# Edits to a minibinder against ribonuclease 3

The target is ribonuclease 3 from Planctomycetota, possibly a single domain of it.

Target sequence: MLYDLNPAEIDQLLEECQHNLGYAFEDIELLKCCLTHTSAAKTRMDSNERLEFLGDAILGSLVCEKLFHQFPNSPEGELTRIKSAVVSRNTCTRLAREKDLDRFIFVGKGLAMTETLPESLLAGMFEAIIAGIYLDGGMEPVHQFLDPLIERENSKASRSVHGFNYKSLLQQYSQKKFSQTPIYELVDEKGPDHSKFFKVTAIIGEIQYEPAWGSTKKEAEQRAALNALRKNEDEHGEEWELPSMPDDV

Starting minibinder: SEDEFIDKFLEEVDEQLEEVKEKADDDEKFTVELYFSYVYIDGETKVSLLAFVYNSKGKIAFQLVRYYA

Backbone model:
């Protein structure tokens, strides 16, 4: 419990926190518990410790479920690597700060006098909030809160590692089958100057394949290569283990 | 089509960006991040368009997600 906050100040902070979460608690005392580190609690049961325990499991389950479906051709070792990055303490701390939740944590006076809060406290609070939303409103509001964040983090974590390389497979195939090297052309782009979607096509000789969109030119090129491979699978009887949608790039 | 879906999504992002700019200081800078993914929802693979818009402090001013089958 913060020593110098009156009830009106606490109520204002809780209202701002709910606005930042995009979720209005039925049991506001549960939200207060999510935000309370053990150093500020009257008893351990009034702190977020047990909520952090539950929230860790919920976050891990949702991340794993999304990875399982998003990357159907990635081996388990790659899924585990991505999951570990997405559920890491560093990631949870960053997500809490991006959501402006770091201003709402209740800590004891001694800890409040430190220059910076330990990352473990913010990460723990983020997981506790997940559990709080779950207990208060069920899984639907948890999905509304987490799904965009998980989708972004999974995408970022998968970009930082060698995934399956459809461009390399298409190059090998094109050289073998047609004695040609694929070319990739940007055919459209949409969005603001510093962040755009890109539309790319693969071209082998005179054949232009189905274009693909991506968040980067590299992603669009990989998806365009996958489209070209699918077309050649259909027309020439090649049997690759291709996904039905271009999502493991 | 995916092209029309992207156009509509970017219009929504622009509309919401104008709303947050009206409430902000005139010189505040916003950063837009866009993501295109395929995601699996309710037994179907869908196009997912995602925007995160950050204020000058690196906080999320708003986010937007839309799905297209």
């Amino acid at each position: 419990m913060l020593y110098d906050l009156n009830p009106a100040e606490i109520d204002q902070l809780l209202e701002e926190c709910q606005h930042n979460l995009g979720y209005a608690f039925e049991d506001i005392e549960l939200l207060k518990c999510c935000l309370t580190h053990t150093s500020a609690a009257k008893t351990r049961m009034d702190s977020n410790e047990r909520l952090e325990f539950l929230g860790d499991a919920i976050l891990g389950s949702l991340v794993c479920e999304k990875l399982f479906h998003q990357f159907p051709n990635s081996p388990e070792g790659e899924l585990t690597r991505i999951k570990s990055a997405v559920v890491s303490r560093n990631t949870c701390t960053r997500l809490a700060r991006e959501k402006d939740l770091d201003r709402f944590i209740f800590v004891g006076k001694g800890l409040a006098m430190t220059e910076t809060l330990p990352e473990s406290l913010l990460a723990g609070m983020f997981e506790a909030i997940i559990a709080g939303i779950y207990l208060d409103g069920g899984m639907e509001p948890v999905h509304q809160f987490l799904d965009p964040l998980i989708e972004r983090e999974n995408s970022k974590a998968s970009r930082s590692v060698h995934g399956f390389n459809y461009k390399s497979l298409l190059q090998q195939y094109s050289q073998k089958k047609f004695s040609q090297t694929p070319i990739y052309e940007l055919v459209d782009e949409k969005g603001p100057d510093h962040s755009k979607f890109f539309k790319v096509t693969a071209i082998i000789g005179e054949i232009q394949y189905e274009p693909a969109w991506g968040s980067t030119k590299k992603e669009a090129e990989q998806r365009a290569a996958l489209n070209a491979l699918r077309k050649n699978e259909d027309e020439h009887g090649e049997e690759w283990e291709l996904p039905s949608m271009p999502d493991d790039v | 089509s995916e092209d029309e879906f992207i156009d509509k999504f970017l219009e929504e992002v622009d509309e919401q960006l104008e709303e947050v700019k009206e409430k902000a200081d005139d010189d505040e800078k916003f950063t837009v991040e866009l993501y295109f993914s395929y995601v699996y929802i309710d037994g179907e693979t869908k196009v997912s368009l995602l925007a995160f818009v950050y204020n000058s402090k690196g906080k999320i001013a708003f986010q937007l997600v839309r799905y297209y089958a």

All structures here are computed, and each change in binding reflects how a structure prediction model scores the interface, with nothing measured.

## Y38W + F52Y + Y54K

This mutant is predicted to impair binding, so the starting design remains the template, the best design so far and the base for further edits. In the binder's first strand, Tyr38 lies against target Arg223 and Met245 to Asp247. Trp38 reaches target Leu226 but gives up Pro246 and a backbone hydrogen bond with Asp247.

In the second strand, Phe52 covers target Pro148, Leu149 and Arg152, while Tyr54 rests on Glu98 and hydrogen-bonds to Arg152. Neither replacement keeps a stable contact. A hydroxyl may be awkward on the largely nonpolar patch, and a lysine near the target's arginine, but the three effects cannot be separated.

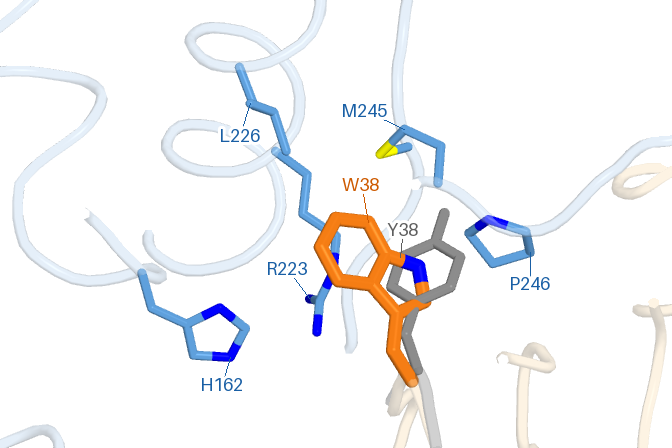
Y38W near target Arg223, Leu226, Met245 and Pro246, with the old binder laid onto the new pose; the old side chain is gray, the new one orange and the target's residues blue. These views use one predicted model apiece and draw its polar contacts as dashes; the text follows the consensus of the predictions, so the two can differ.

## F36L + I60V

The pair is far inferior by the score, and the model cannot place the binder reliably. In the template, first-strand Phe36 sits against target Phe197, Trp213 and Gly214, with backbone hydrogen bonds to Ser215 and Arg223. Loop residue Ile60 leans on target Glu98 and Lys99. Leucine lacks the flat aromatic face and valine is a carbon shorter, so the edits may loosen two separate anchors at once.

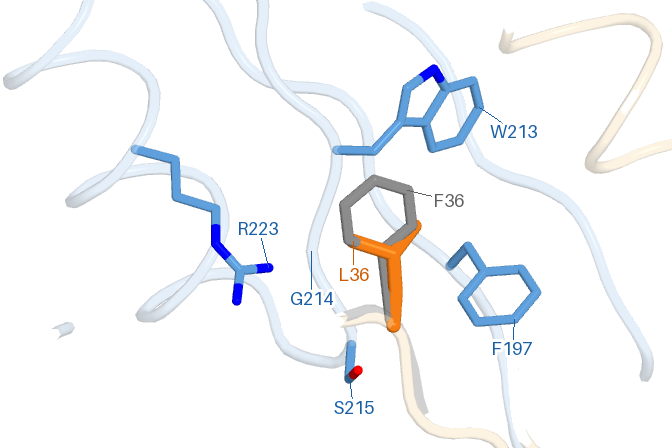
F36L laid onto the template's pose, beside target Phe197, Trp213, Gly214, Ser215 and Arg223.

## F9I + L34E + I60G

These edits are predicted to impair binding severely, leaving no trustworthy model of the complex. Phe9 in the binder's helix and Leu34 in its first strand both press on target Phe197, and Leu34 also meets Ser195 and Lys196. Glutamate would bring a charge into this hydrophobic cluster, where shedding water is costly. Isoleucine removes a ring from the same cluster, and Gly60 leaves no side chain to meet target Glu98 and Lys99. Any of these could contribute.

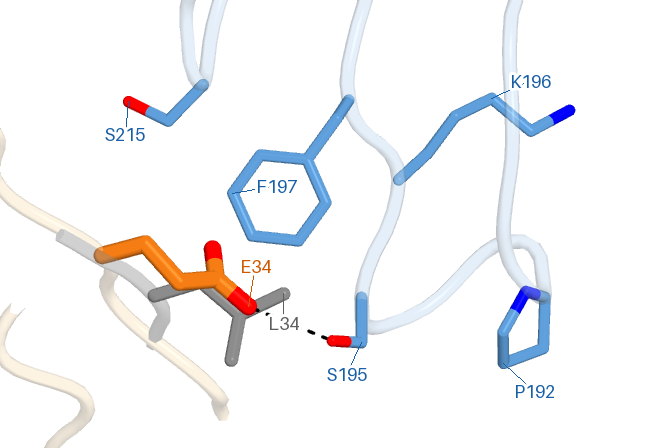
L34E with target Pro192, Ser195, Lys196, Phe197 and Ser215.

## L49E + F52K

By the score this mutant falls far below the template, and its placement is uncertain. Both edits put charges at hydrophobic positions in the second strand. Leu49 is another partner of target Phe197, while Phe52 covers target Pro148 and Leu149 beside Arg152. The likely costs are lost nonpolar packing and repulsion between Lys52 and that arginine.

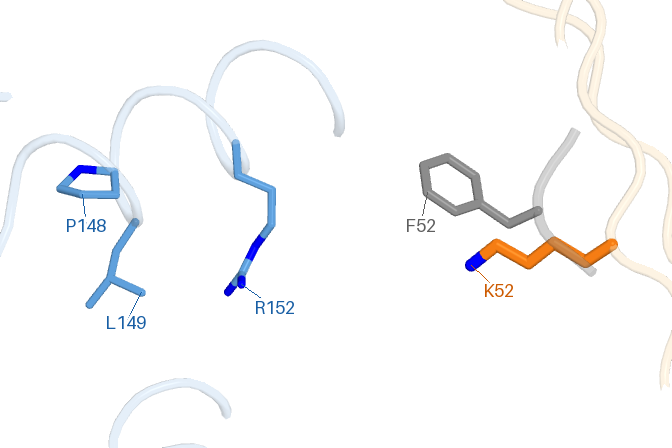
F52K beside target Pro148, Leu149 and Arg152.

## F36Y + Y38E + K59R

This combination is predicted to improve binding and becomes the template. Tyr36 keeps the ring against target Phe197, Trp213 and Gly214 and adds packing with Ser215 and Arg223, although its backbone bond to Arg223 is lost. Glu38 only grazes the target, suggesting that a ring is dispensable there.

In the loop, Arg59 preserves the lysine's salt bridges to target Asp100 and Asp102 and its hydrogen bond to the Arg97 backbone, while its packing moves from Asp100 to Arg97. Binder Glu2 also gains contact with target Trp213. The gain belongs to the three edits together.

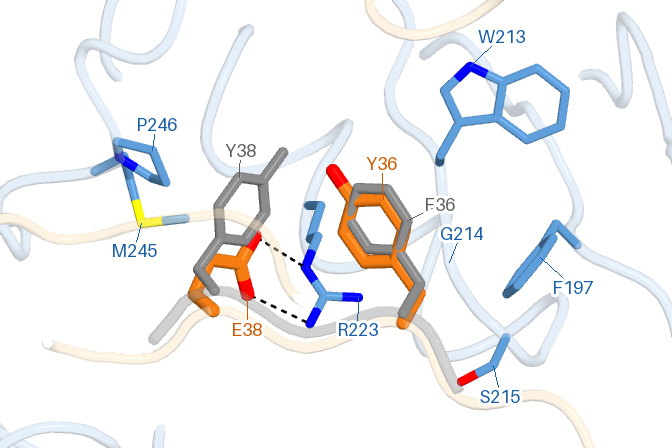
F36Y and Y38E among target Phe197, Trp213, Gly214, Ser215, Arg223, Met245 and Pro246.

## Y40I + V65A

Predicted binding is essentially unchanged, and the template stays. At the end of the first strand, Ile40 meets target His69 as the tyrosine did. In the third strand, Ala65 still reaches target Pro148. Both contacts apparently can be made by smaller side chains.

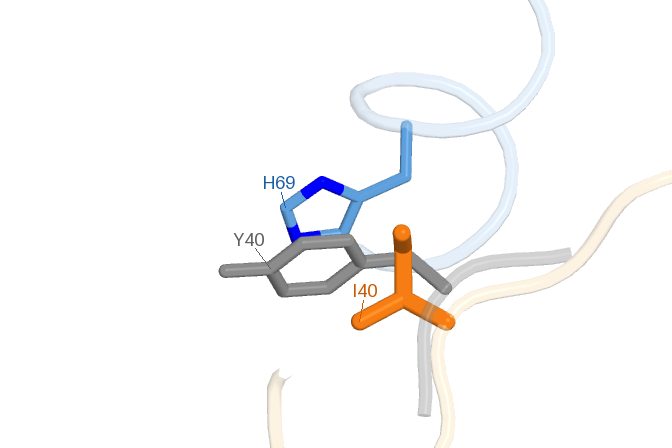
Y40I beside target His69.

## F52P + R59E

The mutant is inferior by the score and is set aside. Pro52 loses the ring's hold on target Pro148, Leu149 and Arg152, and proline lacks the backbone NH used in strand pairing. Glu59 loses the salt bridges to target Asp100 and Asp102, which would be expected to repel it. The binder shifts position, and its Tyr35 comes away from target Arg152, Lys156 and Arg159, so the effects reach beyond the edited sites.

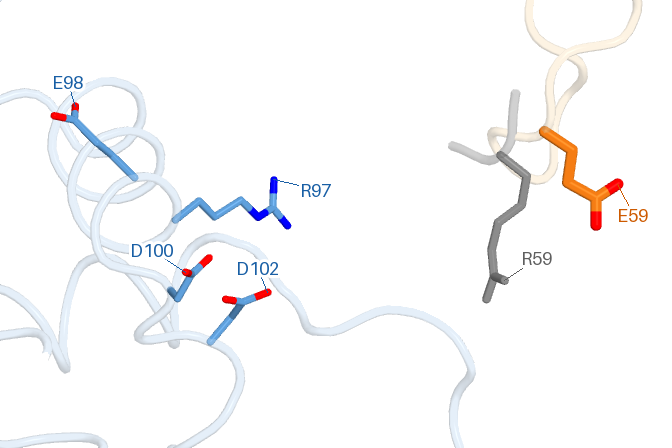
R59E near target Arg97, Glu98, Asp100 and Asp102.

## V32I + S37N

These first-strand edits are superior by the score and are carried forward. Ile32 keeps the backbone hydrogen bond to target Ser195 and rests on that serine, where valine rested on Pro192. Asn37 hydrogen-bonds to target Ser155, as Ser37 did.

Elsewhere, binder Tyr36 gains a backbone bond to target Arg223 and binder Val47 reaches Pro246, while binder Tyr35 loses Arg159. The local contacts change too little to explain the gain, which may come from a subtle reseating of the strand.

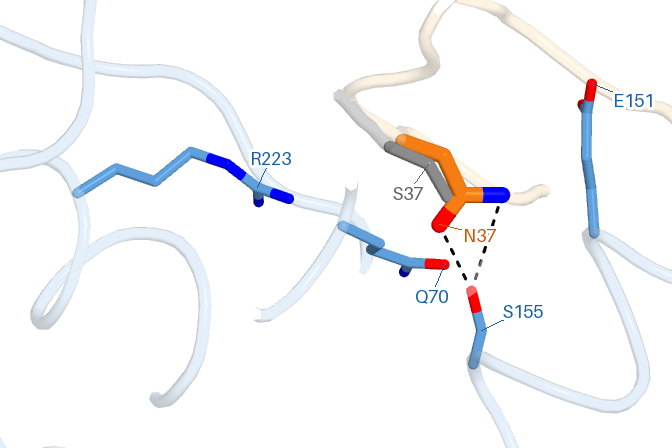
S37N with target Gln70, Glu151, Ser155 and Arg223.

## Q63W + V65M

Enlarging these third-strand residues is predicted to impair binding, and neither edit is kept. Trp63 trades a hydrogen bond to target Lys99 for packing across Lys99, Phe145, Pro148 and Leu149. Met65 extends from target Pro148 to Asp147 and Glu151.

Although the edited residues touch more of the target, binder Val39 and Tyr67 lose target Glu151, and binder Glu38 loses Pro246. Other contacts form, but the added bulk may disturb the fit of the sheet. A larger footprint need not mean a better predicted interface.

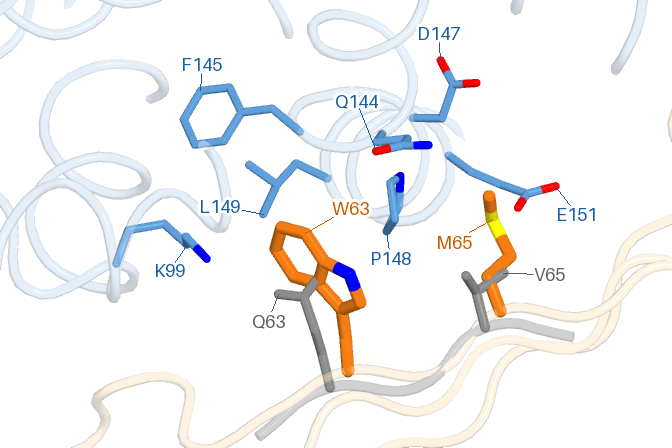
Q63W and V65M near target Lys99, Phe145, Asp147, Pro148, Leu149 and Glu151.

## E44D + K46E

The predicted impairment is large, with no dependable docked arrangement. In the template's second strand, Glu44 lies near the like-charged target Asp247, and Lys46 just brushes Pro246. Such sparse contacts do not explain the outcome. One possibility is that replacing lysine with an acid makes this region too negative for the target's acidic tail.

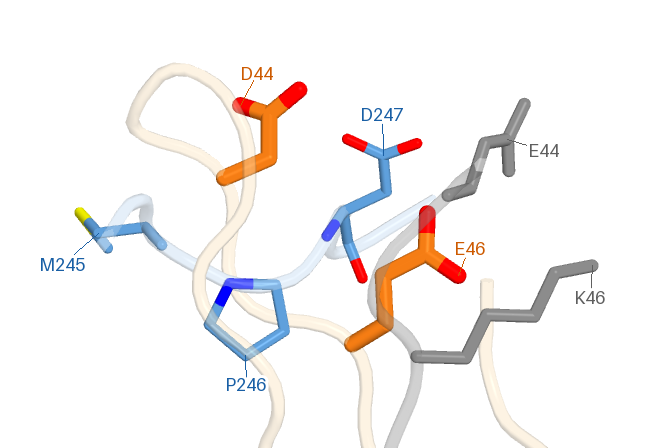
K46E and E44D laid onto the template's pose, near target Met245, Pro246 and Asp247.

## E44D + L50H

This mutant also ranks far below the template by the score. Asp44 makes no lasting target contact. In the second strand, Leu50 spans target Pro148, Glu151 and Arg152, whereas His50 gains a hydrogen bond to Glu151 but loses Arg152. Binder Tyr35, Tyr36 and Val39 each lose a contact too. A polar ring may fit this helical surface less well than leucine, but Asp44 occurs in two strongly disfavored mutants and could share the responsibility.

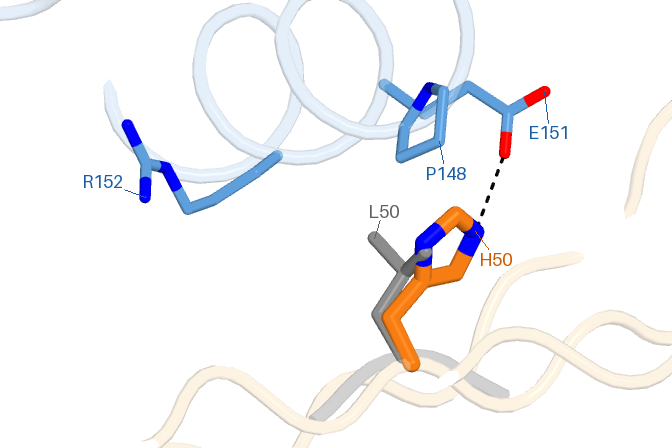
L50H against target Pro148, Glu151 and Arg152.

## L34Y + R59K

The pair is predicted to impair binding, leaving the template in place. Tyr34 still meets target Ser195 and Phe197 but loses Lys196 and the backbone hydrogen bond to Ser195. Binder Glu38 and Val47 also slip off target Pro246. Lys59 retains both salt bridges, so suspicion falls more on position 34, which may need a compact nonpolar side chain. The return to lysine could still carry a cost.

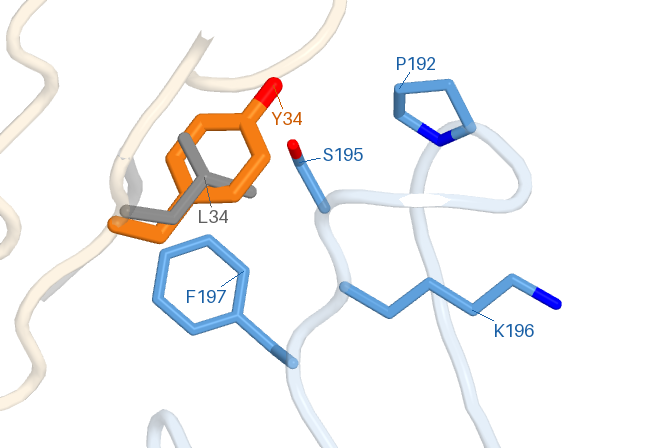
L34Y beside target Pro192, Ser195, Lys196 and Phe197.

## I32V + K46E

By the score this mutant is greatly inferior, and no reliable complex emerges. Val32 shortens the side chain that rests on target Ser195, but earlier templates docked with valine there. Glu46, in contrast, accompanies a loss of confident docking for the second time. This implicates the charge reversal, although it is never tested alone and the lysine's faint contact with target Pro246 offers no explanation.

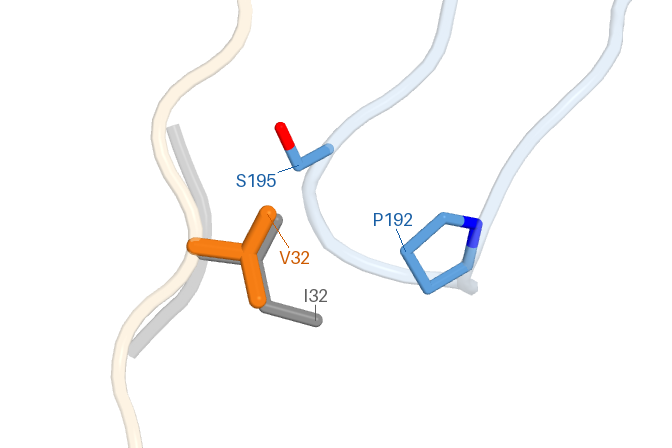
I32V laid onto the template's pose, next to target Pro192 and Ser195.

## E44K + T45P

These edits leave predicted binding about level and are not adopted. Lys44 removes the like-charge pairing with target Asp247 but finds no stable partner. Pro45 keeps the threonine's contact with target Pro246 and adds Met245, while binder Glu38 forms a salt bridge with target Arg223. These apparently favorable changes bring no net benefit, for reasons the contacts do not reveal.

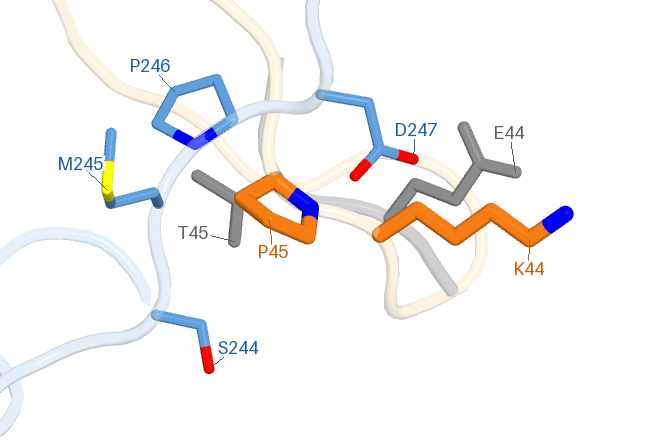
T45P and E44K along target Ser244, Met245, Pro246 and Asp247.

## V39I + Y40I

The two isoleucines are predicted to improve binding, and the mutant becomes the template. Val39 rested on target Glu151, whereas Ile39 lies against Lys66, His69 and Gln70 on another helix. Ile40 keeps target His69, adds Pro72 and forms a backbone-to-backbone hydrogen bond with His69. Binder Asn37 gains a hydrogen bond to target Glu151, while binder Gln63 and Tyr67 lose theirs to Lys99 and Glu151.

The end of the first strand seems to settle more closely against the target. Y40I made little difference alongside V65A, so the gain may depend on Ile39 or on the pair.

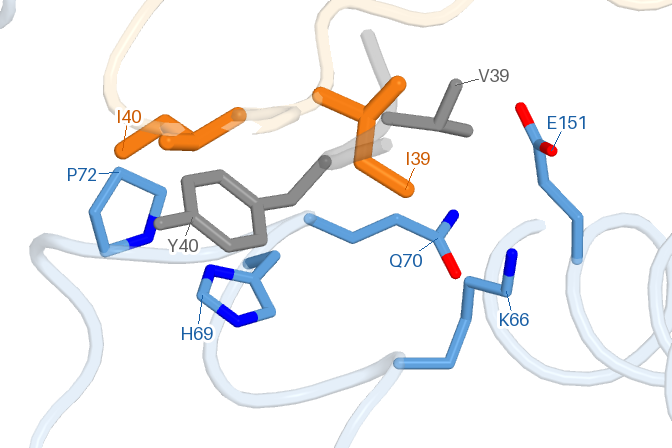
V39I and Y40I with target Lys66, His69, Gln70, Pro72 and Glu151.

## What the target favors

The best design carries V32I + F36Y + S37N + Y38E + V39I + Y40I + K59R. It is far superior to the start by the score, and its interface is predicted with confidence.

Final minibinder: SEDEFIDKFLEEVDEQLEEVKEKADDDEKFTIELYYNEIIIDGETKVSLLAFVYNSKGRIAFQLVRYYA

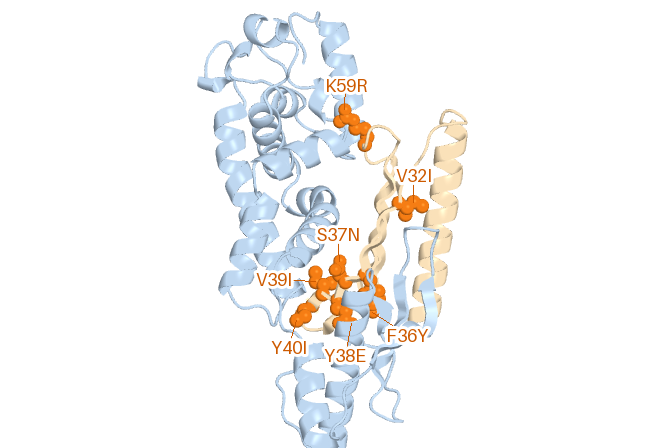
The whole final complex, with the target pale blue, the binder pale orange and the side chains that differ from the start as orange spheres.

The predictions favor a hydrophobic cluster around target Phe197 and Trp213, built from binder Phe9, Leu34, Leu49 and an aromatic ring at 36, preferably the tyrosine of the best design. Binder Ile6 and Leu10 join it, and Asp3 and Asp7 pair with target Lys199 and Lys190, though these four remain untested. On the target helix bearing Pro148 and Arg152, the favored partners are Leu50 and Phe52. The binder's loop is best served by a positive residue at 59, facing target Asp100 and Asp102, with isoleucine at 60. Along the first strand, the favored combination has isoleucines at 32, 39 and 40 and a hydrogen-bonding asparagine at 37.

The predictions disfavor mutants with charged or polar residues at binder positions 34, 49, 50 and 52, smaller side chains at 36 and 60, added bulk at 63 and 65, aspartate at 44, or glutamate at 46 or 59. Since every mutant combines edits, these preferences are inferred from groups of changes.